# Fitting a nanobody to a RelE/ParE toxin

A protein surface that mixes oily side chains with charged ones is awkward to cover. A binder has to shield the hydrophobic parts from water without stranding a charge or burying an unpaired hydrogen-bonding group. Here that surface belonged to a type II toxin-antitoxin system RelE/ParE family toxin from Methanomicrobia, possibly a single domain of it.

Target sequence: MTKPPYDMEVVDKLRKDIEQLERRDKIVYNAIIKRMLRIAEDPYLGKPLKGVLKSKRRVHVGHFVLICEIDENEHKVIFLEFAHHDEAYKRT

Starting nanobody: EVQLVESGGGLVQAGGSLRLFCAASGFTVSDNSLAWLRQAPGKRREWVALIQKSGNTIYADSVKDRFTISRDNAKNTVSLQMNSLKPEDTAIYFCARFSLSRLHLWGQGTQVTVSS

The predicted pose of the binder on its target:
């Protein structure tokens, strides 16, 4: 039995960061969009998770870590934030 | 009223080509991002190609270099040129409006059947 793809929701701060990234680095932008689309197709890809109304997941996309959660009641994936690994190391 | 209508599907031999069309009404394709998705029997619906408002295009790895998404602003349509078709490309193809907020507004789909 096949479920429809999950709806995507992107919180406002992350949306703005992604929009700026399109101008600064289109290759990374495209990789993030592809990964988000893949997650919306099957947010449990690989190993099934136990039913949770909201659970945060951490996913690597190249040099970025993307944080999202799954809302099964609304059949959607909510993308919450990402951070560039190199920028985190620069702050030390 | 906002609407998307897919057309151009049919039966084609493996290795052949087919062009799908998506006619939009109630909004302007050049001001929006649009996607093609497909669903084969018993499988999940998967995205195939995306054309963004900026003109940037993104393809699923399974169709890259074989499929081309494009738009015709004068006709308010988006199309999908499909070359080197394989039996695994057999599916119902859907046109959809994409945004970072959500992927919504779907057409009814058009059937593509690729025979070996």
């Amino acid at each position: 039995m096949t479920k429809p793809p999950y709806d995507m929701e992107v919180v406002d701060k992350l949306r703005k960061d992604i929009e700026q990234l399109e101008r600064r680095d289109k290759i990374v932008y495209n990789a993030i969009i592809k990964r988000m689309l893949r997650i919306a197709e099957d947010p449990y890809l690989g190993k099934p998770l136990k039913g949770v109304l909201k659970s945060k997941r951490r996913v690597h996309v190249g040099h970025f870590v993307l944080i999202c959660e799954i809302d099964e009641n609304e059949h959607k994936v909510i993308f919450l934030e990402f951070a560039h690994h190199d920028e985190a190391y620069k702050r030390t | 009223e906002v609407q998307l209508v897919e057309s151009g599907g049919g039966l084609v031999q493996a290795g052949g080509s087919l062009r799908l069309f998506c006619a939009a009404s109630g909004f302007t394709v050049s001001d929006n991002s649009l996607a093609w998705l497909r669903q084969a029997p018993g499988k999940r619906r998967e995205w195939v190609a995306l054309i963004q408002k900026s003109g940037n295009t993104i393809y699923a790895d399974s169709v890259k270099d074989r499929f081309t998404i494009s738009r015709d602003n004068a006709k308010n349509t988006v199309s999908l040129q499909m070359n080197s078709l394989k039996p695994e490309d057999t599916a119902i193809y859907f046109c959809a409006r994409f945004s970072l907020s959500r992927l919504h507004l779907w057409g009814q789909g058009t059937q593509v059947t690729v025979s070996s």

All structures and binding effects below were computed from models, not measured. Numbering runs sequentially along each chain rather than following an antibody scheme. Each trial mutated the nanobody that was best so far, called the reference.

## Trial 1: L50I+N56H+S101V

In CDR2, N56 lay against target K26 and hydrogen-bonded to N30, while L50 grazed target I33 and L37. In CDR3, S101 brushed target M8 and E9. The mutations were predicted to destabilize the complex. The variant had no reliable placement, so its contacts could not explain why.

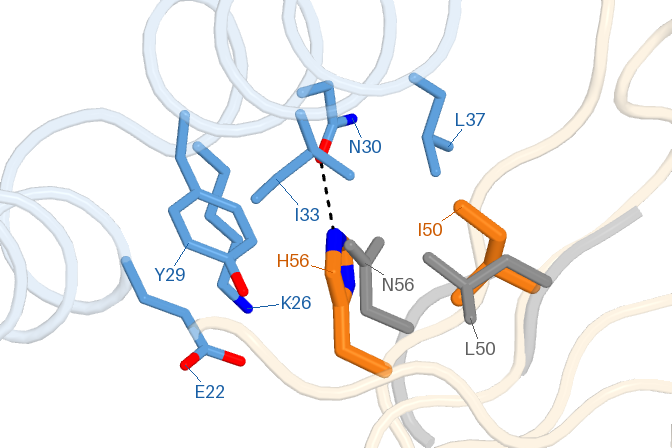
N56H and L50I near target K26, N30, I33 and L37, with old side chains gray, new ones orange and target residues blue. These views use one predicted model apiece and draw its polar contacts as dashes; the text follows the consensus of the predictions, so the two can differ.

## Trial 2: N56P+F98Y

N56 changed again, along with CDR3's F98, which rested on target M8 and L37. Predicted affinity turned out far lower, and the binding mode was uncertain. Proline lacks asparagine's hydrogen-bonding amide, and tyrosine brings a hydroxyl to an oily patch. Either could have been costly.

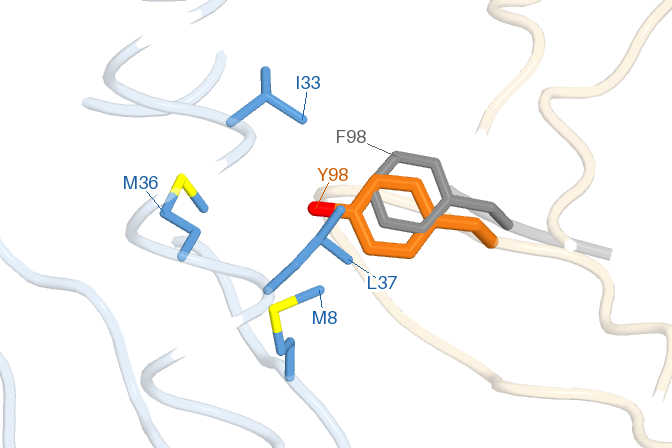
F98Y beside target M8, I33, M36 and L37.

## Trial 3: I58H+R102K+L103I

CDR2's I58 sat against target N30, I33 and K34. In CDR3, R102 shared a backbone hydrogen bond with target M8, and L103 skimmed D7. The variant was predicted to bind much worse, with no dependable pose. The least conservative change, I58H, was a plausible suspect because it made a hydrophobic contact polar.

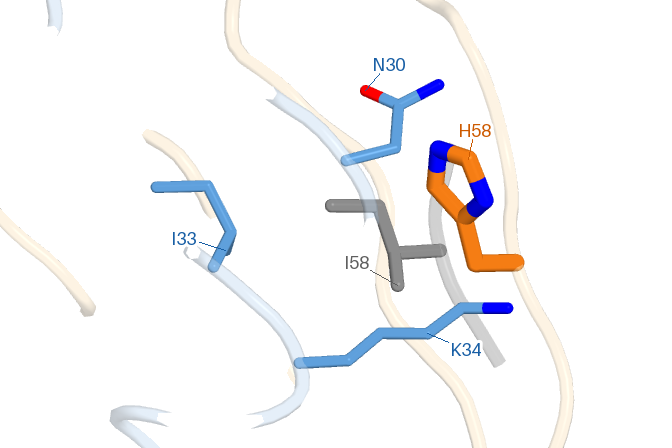
I58H near target N30, I33 and K34.

## Trial 4: Q52F+I58H

I58H returned with a mutation of CDR2's Q52, which leaned on target Y29 and hydrogen-bonded to it. Affinity was expected to drop sharply. No trustworthy pose emerged, and although I58H had now featured in two large losses, the bulk of F52 might also have mattered.

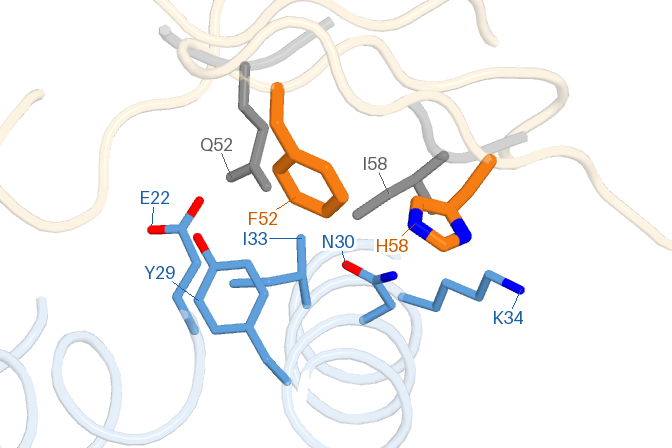
I58H and Q52F near target Y29, N30, I33 and K34.

## Trial 5: I58Q+Y59E+F98I

I58 lay on the target helix carrying I33, its neighbor Y59 grazed target K34, and F98 covered target M8 and L37. In the model, the combination strongly destabilized the complex and left its arrangement unclear. Glutamine, like histidine, may have been too polar for position 58.

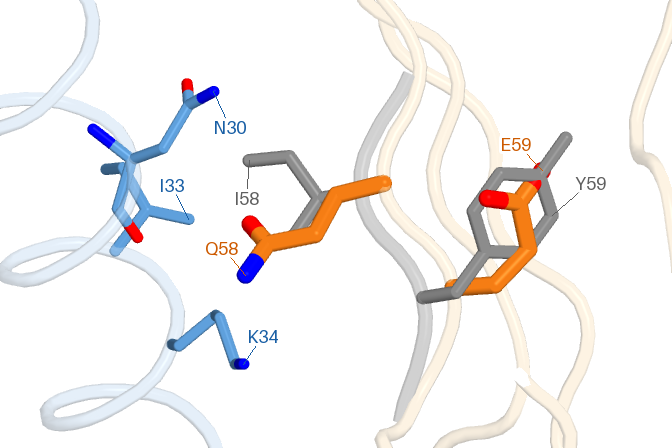
I58Q and Y59E near target N30, I33 and K34, with the variant laid onto the earlier design's pose.

## Trial 6: Y59R+S101N+R102F

Y59 and S101 touched the target only lightly, while R102 made its backbone bond to target M8. Predicted affinity came out about the same, and the reference stayed. R59 still grazed target K34, N101 brushed M8, V10 and R15, and F102 kept only slight contact with M8. These positions seemed fairly tolerant.

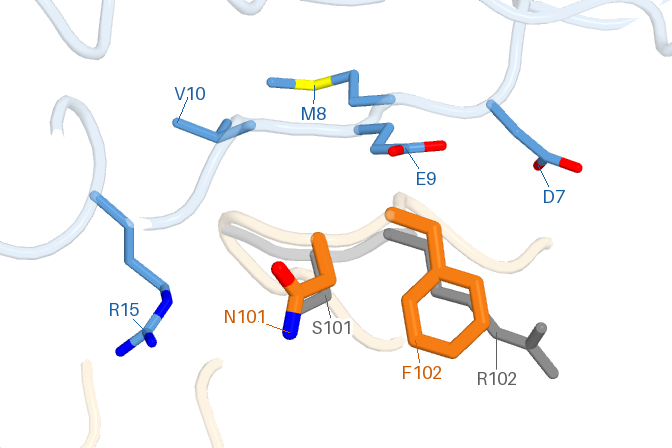
S101N and R102F near target M8, E9, V10 and R15.

## Trial 7: N56E+S101A

These mutations replaced the binder's amide beside target K26 and N30 and its serine near target M8 and E9. The variant was predicted to bind worse and could not be placed confidently. Glutamate might seem a natural partner for K26, but it cannot donate a hydrogen bond as asparagine can.

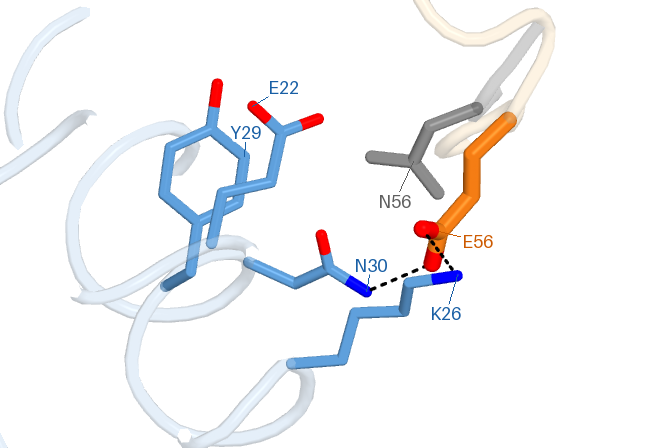
N56E near target K26, Y29 and N30.

## Trial 8: L50M+Q52Y+L103F

L50 had slight contact with target I33 and L37, as did L103 with D7, while Q52 bonded to target Y29. Modelled affinity fell steeply, without a credible pose. Both aromatic replacements at 52 had now accompanied large losses, hinting at limited room.

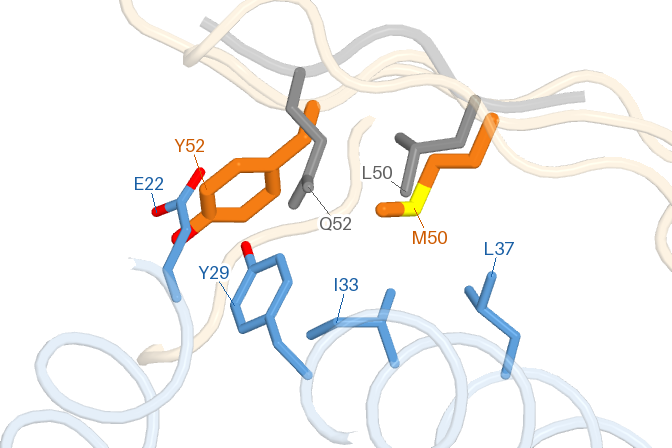
Q52Y and L50M near target Y29, I33 and L37.

## Trial 9: S54Y+S101M

CDR2's S54 hydrogen-bonded to target E22, and S101 sat at the edge of target M8 and E9. The computed stability of the complex was essentially unchanged, so neither mutation was kept.

M101 reached target V10, R15, I18 and I33, and L103 met target L37. However, Y54 lost the hydrogen bond, F98 left target L37, and binder R44 left target D42. Binder E46 also approached the like-charged target E41. Gains and losses apparently cancelled.

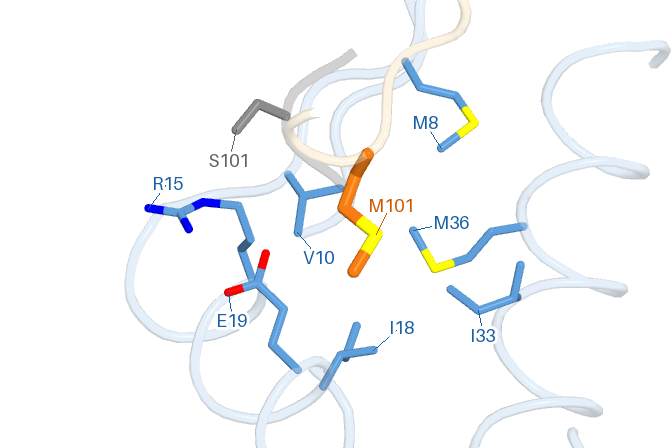
S101M near target V10, R15, I18 and I33, with the old binder laid onto the new pose.

## Trial 10: Q52M+H104N

Q52 was bonded to target Y29, whereas CDR3's H104 had no persistent contact. Predicted affinity turned out higher, and this became the reference. M52 gave up the hydrogen bond but stayed against Y29, and N104 made no steady contact. A flexible, nonpolar chain may suit that ring, though the two mutations were not tested separately.

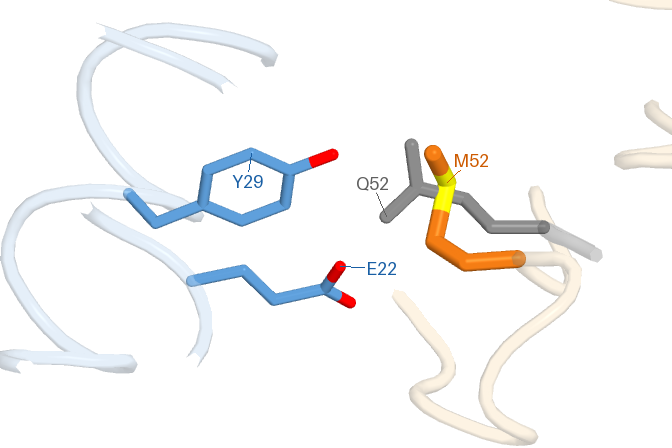
Q52M beside target E22 and Y29.

## Trial 11: F98H+L100P

In the new reference, F98 contacted target M8, I33 and L37. CDR3's L100 nestled against target V10, R15 and I18 and made a backbone hydrogen bond with V10. The variant was expected to bind far worse, and its pose was unresolved. Proline has no backbone NH and could have disrupted that pairing, while histidine added polarity to a greasy spot.

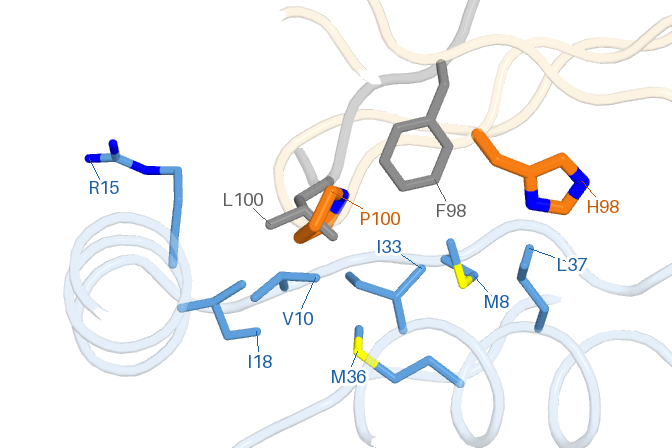
L100P and F98H near target M8, V10, R15, I33 and L37.

## Trial 12: L100F+L103R

L100 lay against target V10, R15 and I18, and L103 now rested on the acidic target D7. Affinity was predicted to increase, and both mutations were carried forward.

F100 kept the backbone bond to target V10, added one to R15, and settled among M8, V10, I33 and M36. R103 formed salt bridges with target D7 and E74 and bonded to the E74 backbone. Binder N104 gained a backbone hydrogen bond to target D7, and framework W106 met target P5. The likely explanation was a ring filling a hydrophobic hollow and a positive charge meeting an acidic patch.

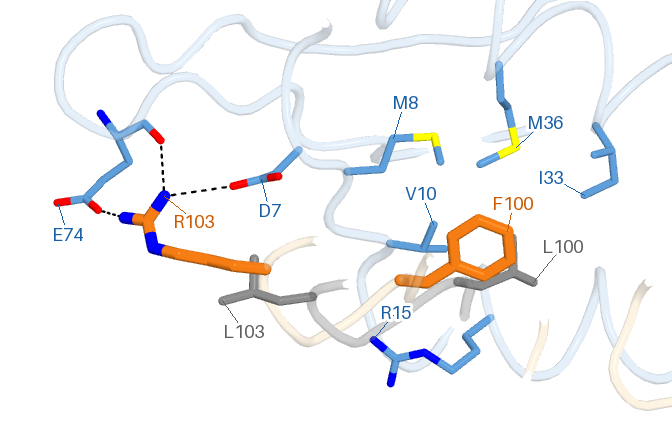
L100F and L103R among target D7, M8, V10, I33, M36 and E74.

## Trial 13: N56I+R103I

N56 bonded to target N30, and R103 bridged target D7 and E74. The pair was computed to destabilize the complex severely, leaving no convincing pose. Isoleucine could supply neither polar interaction, which probably accounted for the loss.

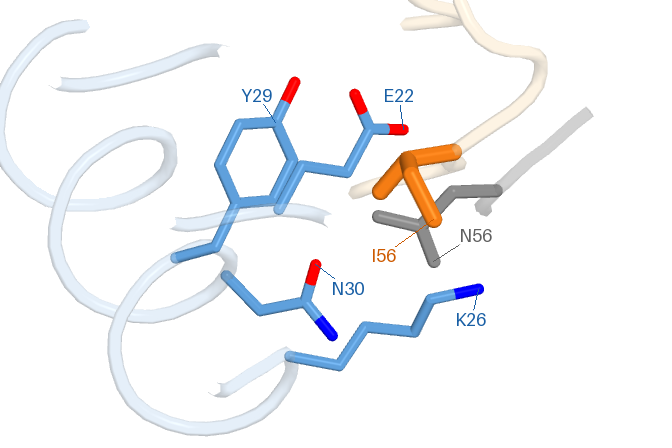
N56I near target K26, Y29 and N30.

## Trial 14: Y59W+S99Y

Y59 grazed target K34, and CDR3's S99 grazed target M8. Predicted affinity came out lower. Both larger side chains made the same faint contacts as before, so the contacts did not explain the decline.

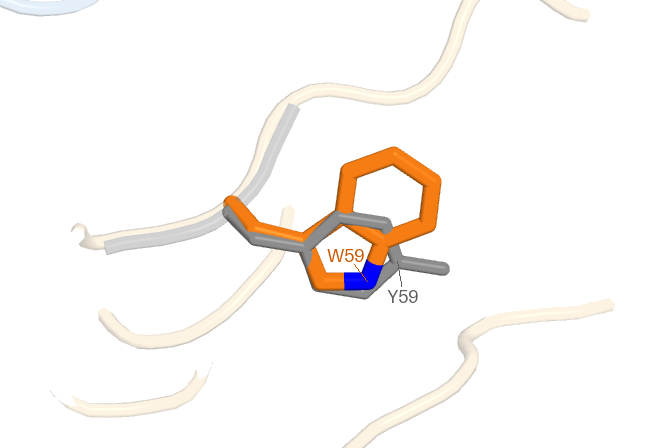
Y59W, with no target residue close enough to be drawn.

## Trial 15: R103T+N104H

R103 paired with target D7 and E74, and N104 had its backbone bond to D7. The variant was predicted to bind less well. T103 lost steady contact and H104 merely brushed D7. F100 gained contact with target R15, but that apparently could not offset the missing salt bridges and hydrogen bonds.

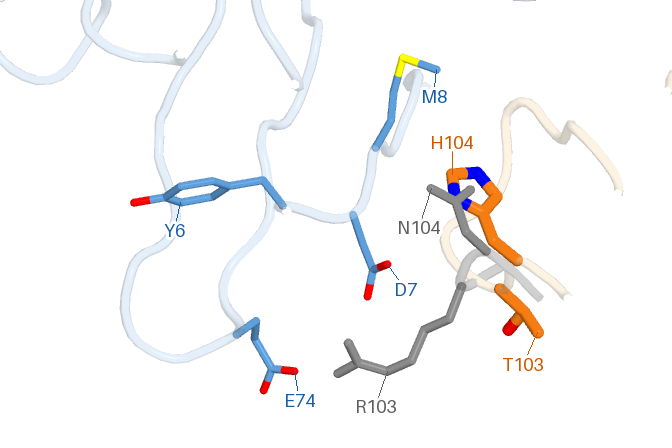
R103T and N104H near target D7, M8 and E74.

## Trial 16: S54N+N56F

S54 and N56 hydrogen-bonded to target E22 and N30, respectively. Affinity was expected to decrease greatly, and the pose was uncertain. Every replacement of N56 had accompanied a loss, suggesting that its small amide fitted closely, although it was never mutated alone.

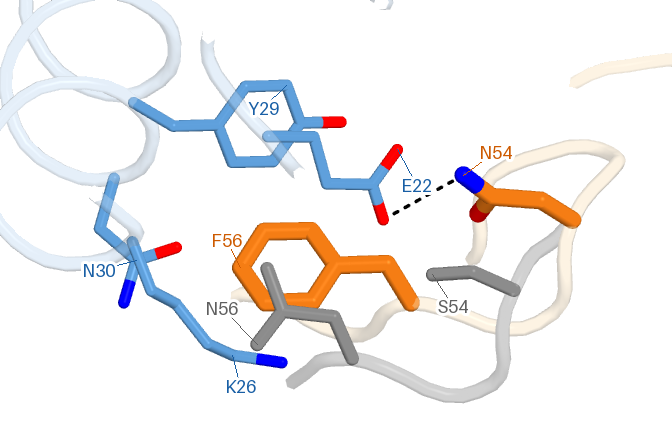
N56F and S54N near target E22, K26 and N30.

## Trial 17: T57R+F100Y

CDR2's T57 skimmed target N30, while F100 sat among target M8, V10, I33 and M36. The changes weakened the modelled complex. R57 found no steady partner. Y100 kept the backbone bond and lay against target V10 and R15, but lost M8, I33 and M36, probably because its hydroxyl was unwelcome in the hollow.

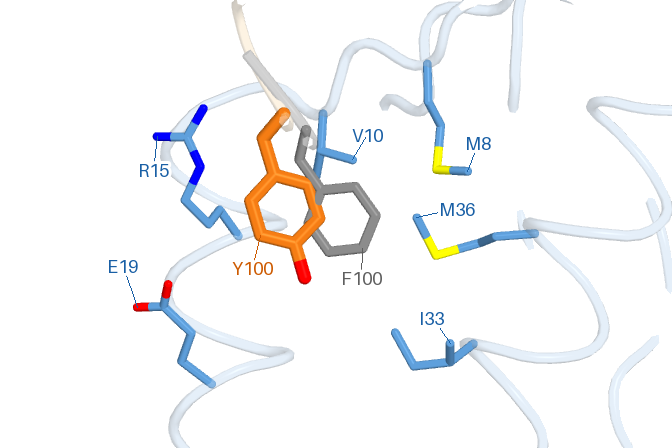
F100Y near target M8, V10, R15, I33 and M36.

## Trial 18: F100Y+R103Q

F100 filled the target's hydrophobic hollow, and R103 engaged its acidic patch. Predicted affinity turned out much lower, with no reliable binding mode. Removing the charge may have compounded the cost of the hydroxyl.

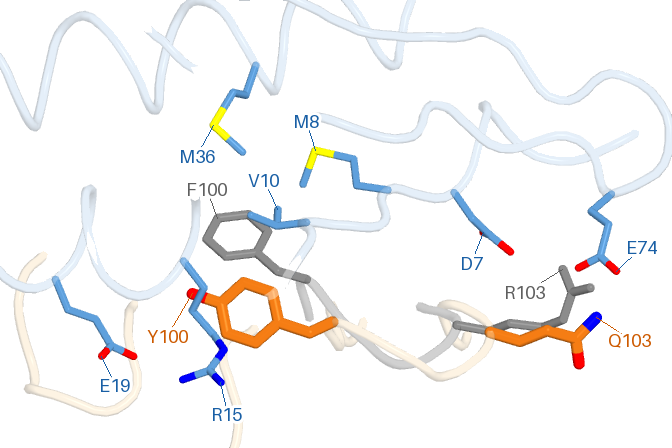
F100Y and R103Q near target D7, M8, V10, M36 and E74.

## Trial 19: S33D+F98V+R102G

The binder's S33, in CDR1, had no steady contact. F98 by now rested only on target M8, which R102 just grazed. The variant was predicted to bind better and became the reference.

D33 remained unengaged, V98 lightly touched target M8 and L37, and G102 brushed target D7 and M8. Binder S101 gained a backbone hydrogen bond with M8. Smaller side chains may have let CDR3 settle against the target strand, but no single mutation could be credited.

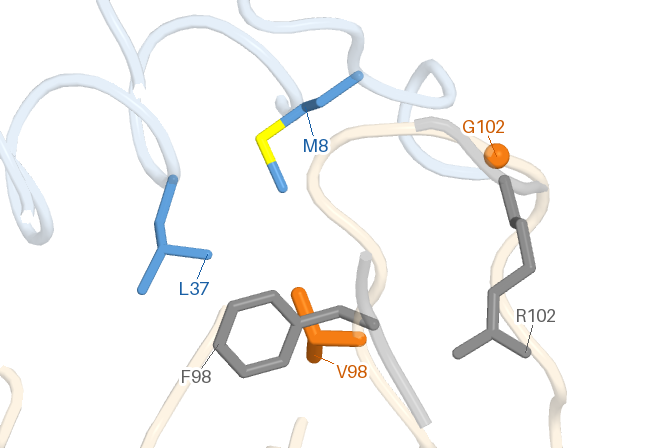
F98V and R102G near target M8 and L37.

## What this target wants

The best design came from trial 19 and carried S33D+Q52M+F98V+L100F+R102G+L103R+H104N. It was predicted to bind far better than the start, with moderate confidence in its interface.

Final nanobody: EVQLVESGGGLVQAGGSLRLFCAASGFTVSDNDLAWLRQAPGKRREWVALIMKSGNTIYADSVKDRFTISRDNAKNTVSLQMNSLKPEDTAIYFCARVSFSGRNLWGQGTQVTVSS

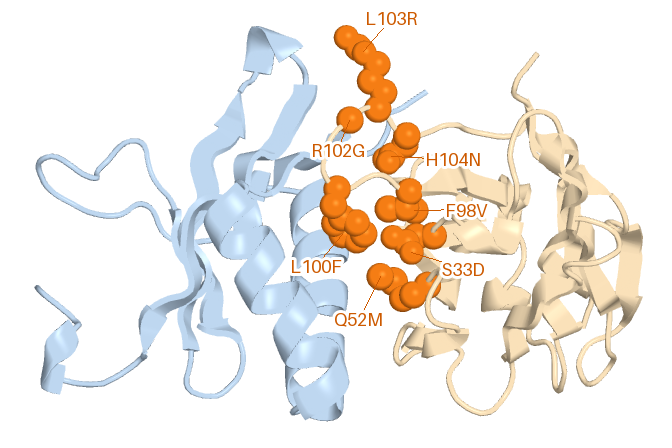
The final complex, with the target pale blue, the binder pale orange and side chains that differ from the start as orange spheres.

The predictions favored a CDR3 that paired its backbone with the target strand, F100 with V10 and S101 with M8. Position 100 suited a nonpolar ring, reaching target M8, V10, I33 and M36. Position 103 suited arginine, lying on target D7 and forming a salt bridge with E74.

In CDR2, they favored keeping the small polar S54 and N56 for target E22, K26 and N30, and the hydrophobic I58 against target I33 and K34. The framework contributed too, though it was never varied. W47 covered target K34 and L37, D61 paired with target K34, and R45 and W106 met target P5.

The models argued against tyrosine or proline at 100, losing the charge at 103, replacing N56, polar residues at 58 and aromatics at 52. Because mutations always came in groups, these preferences remain inferences.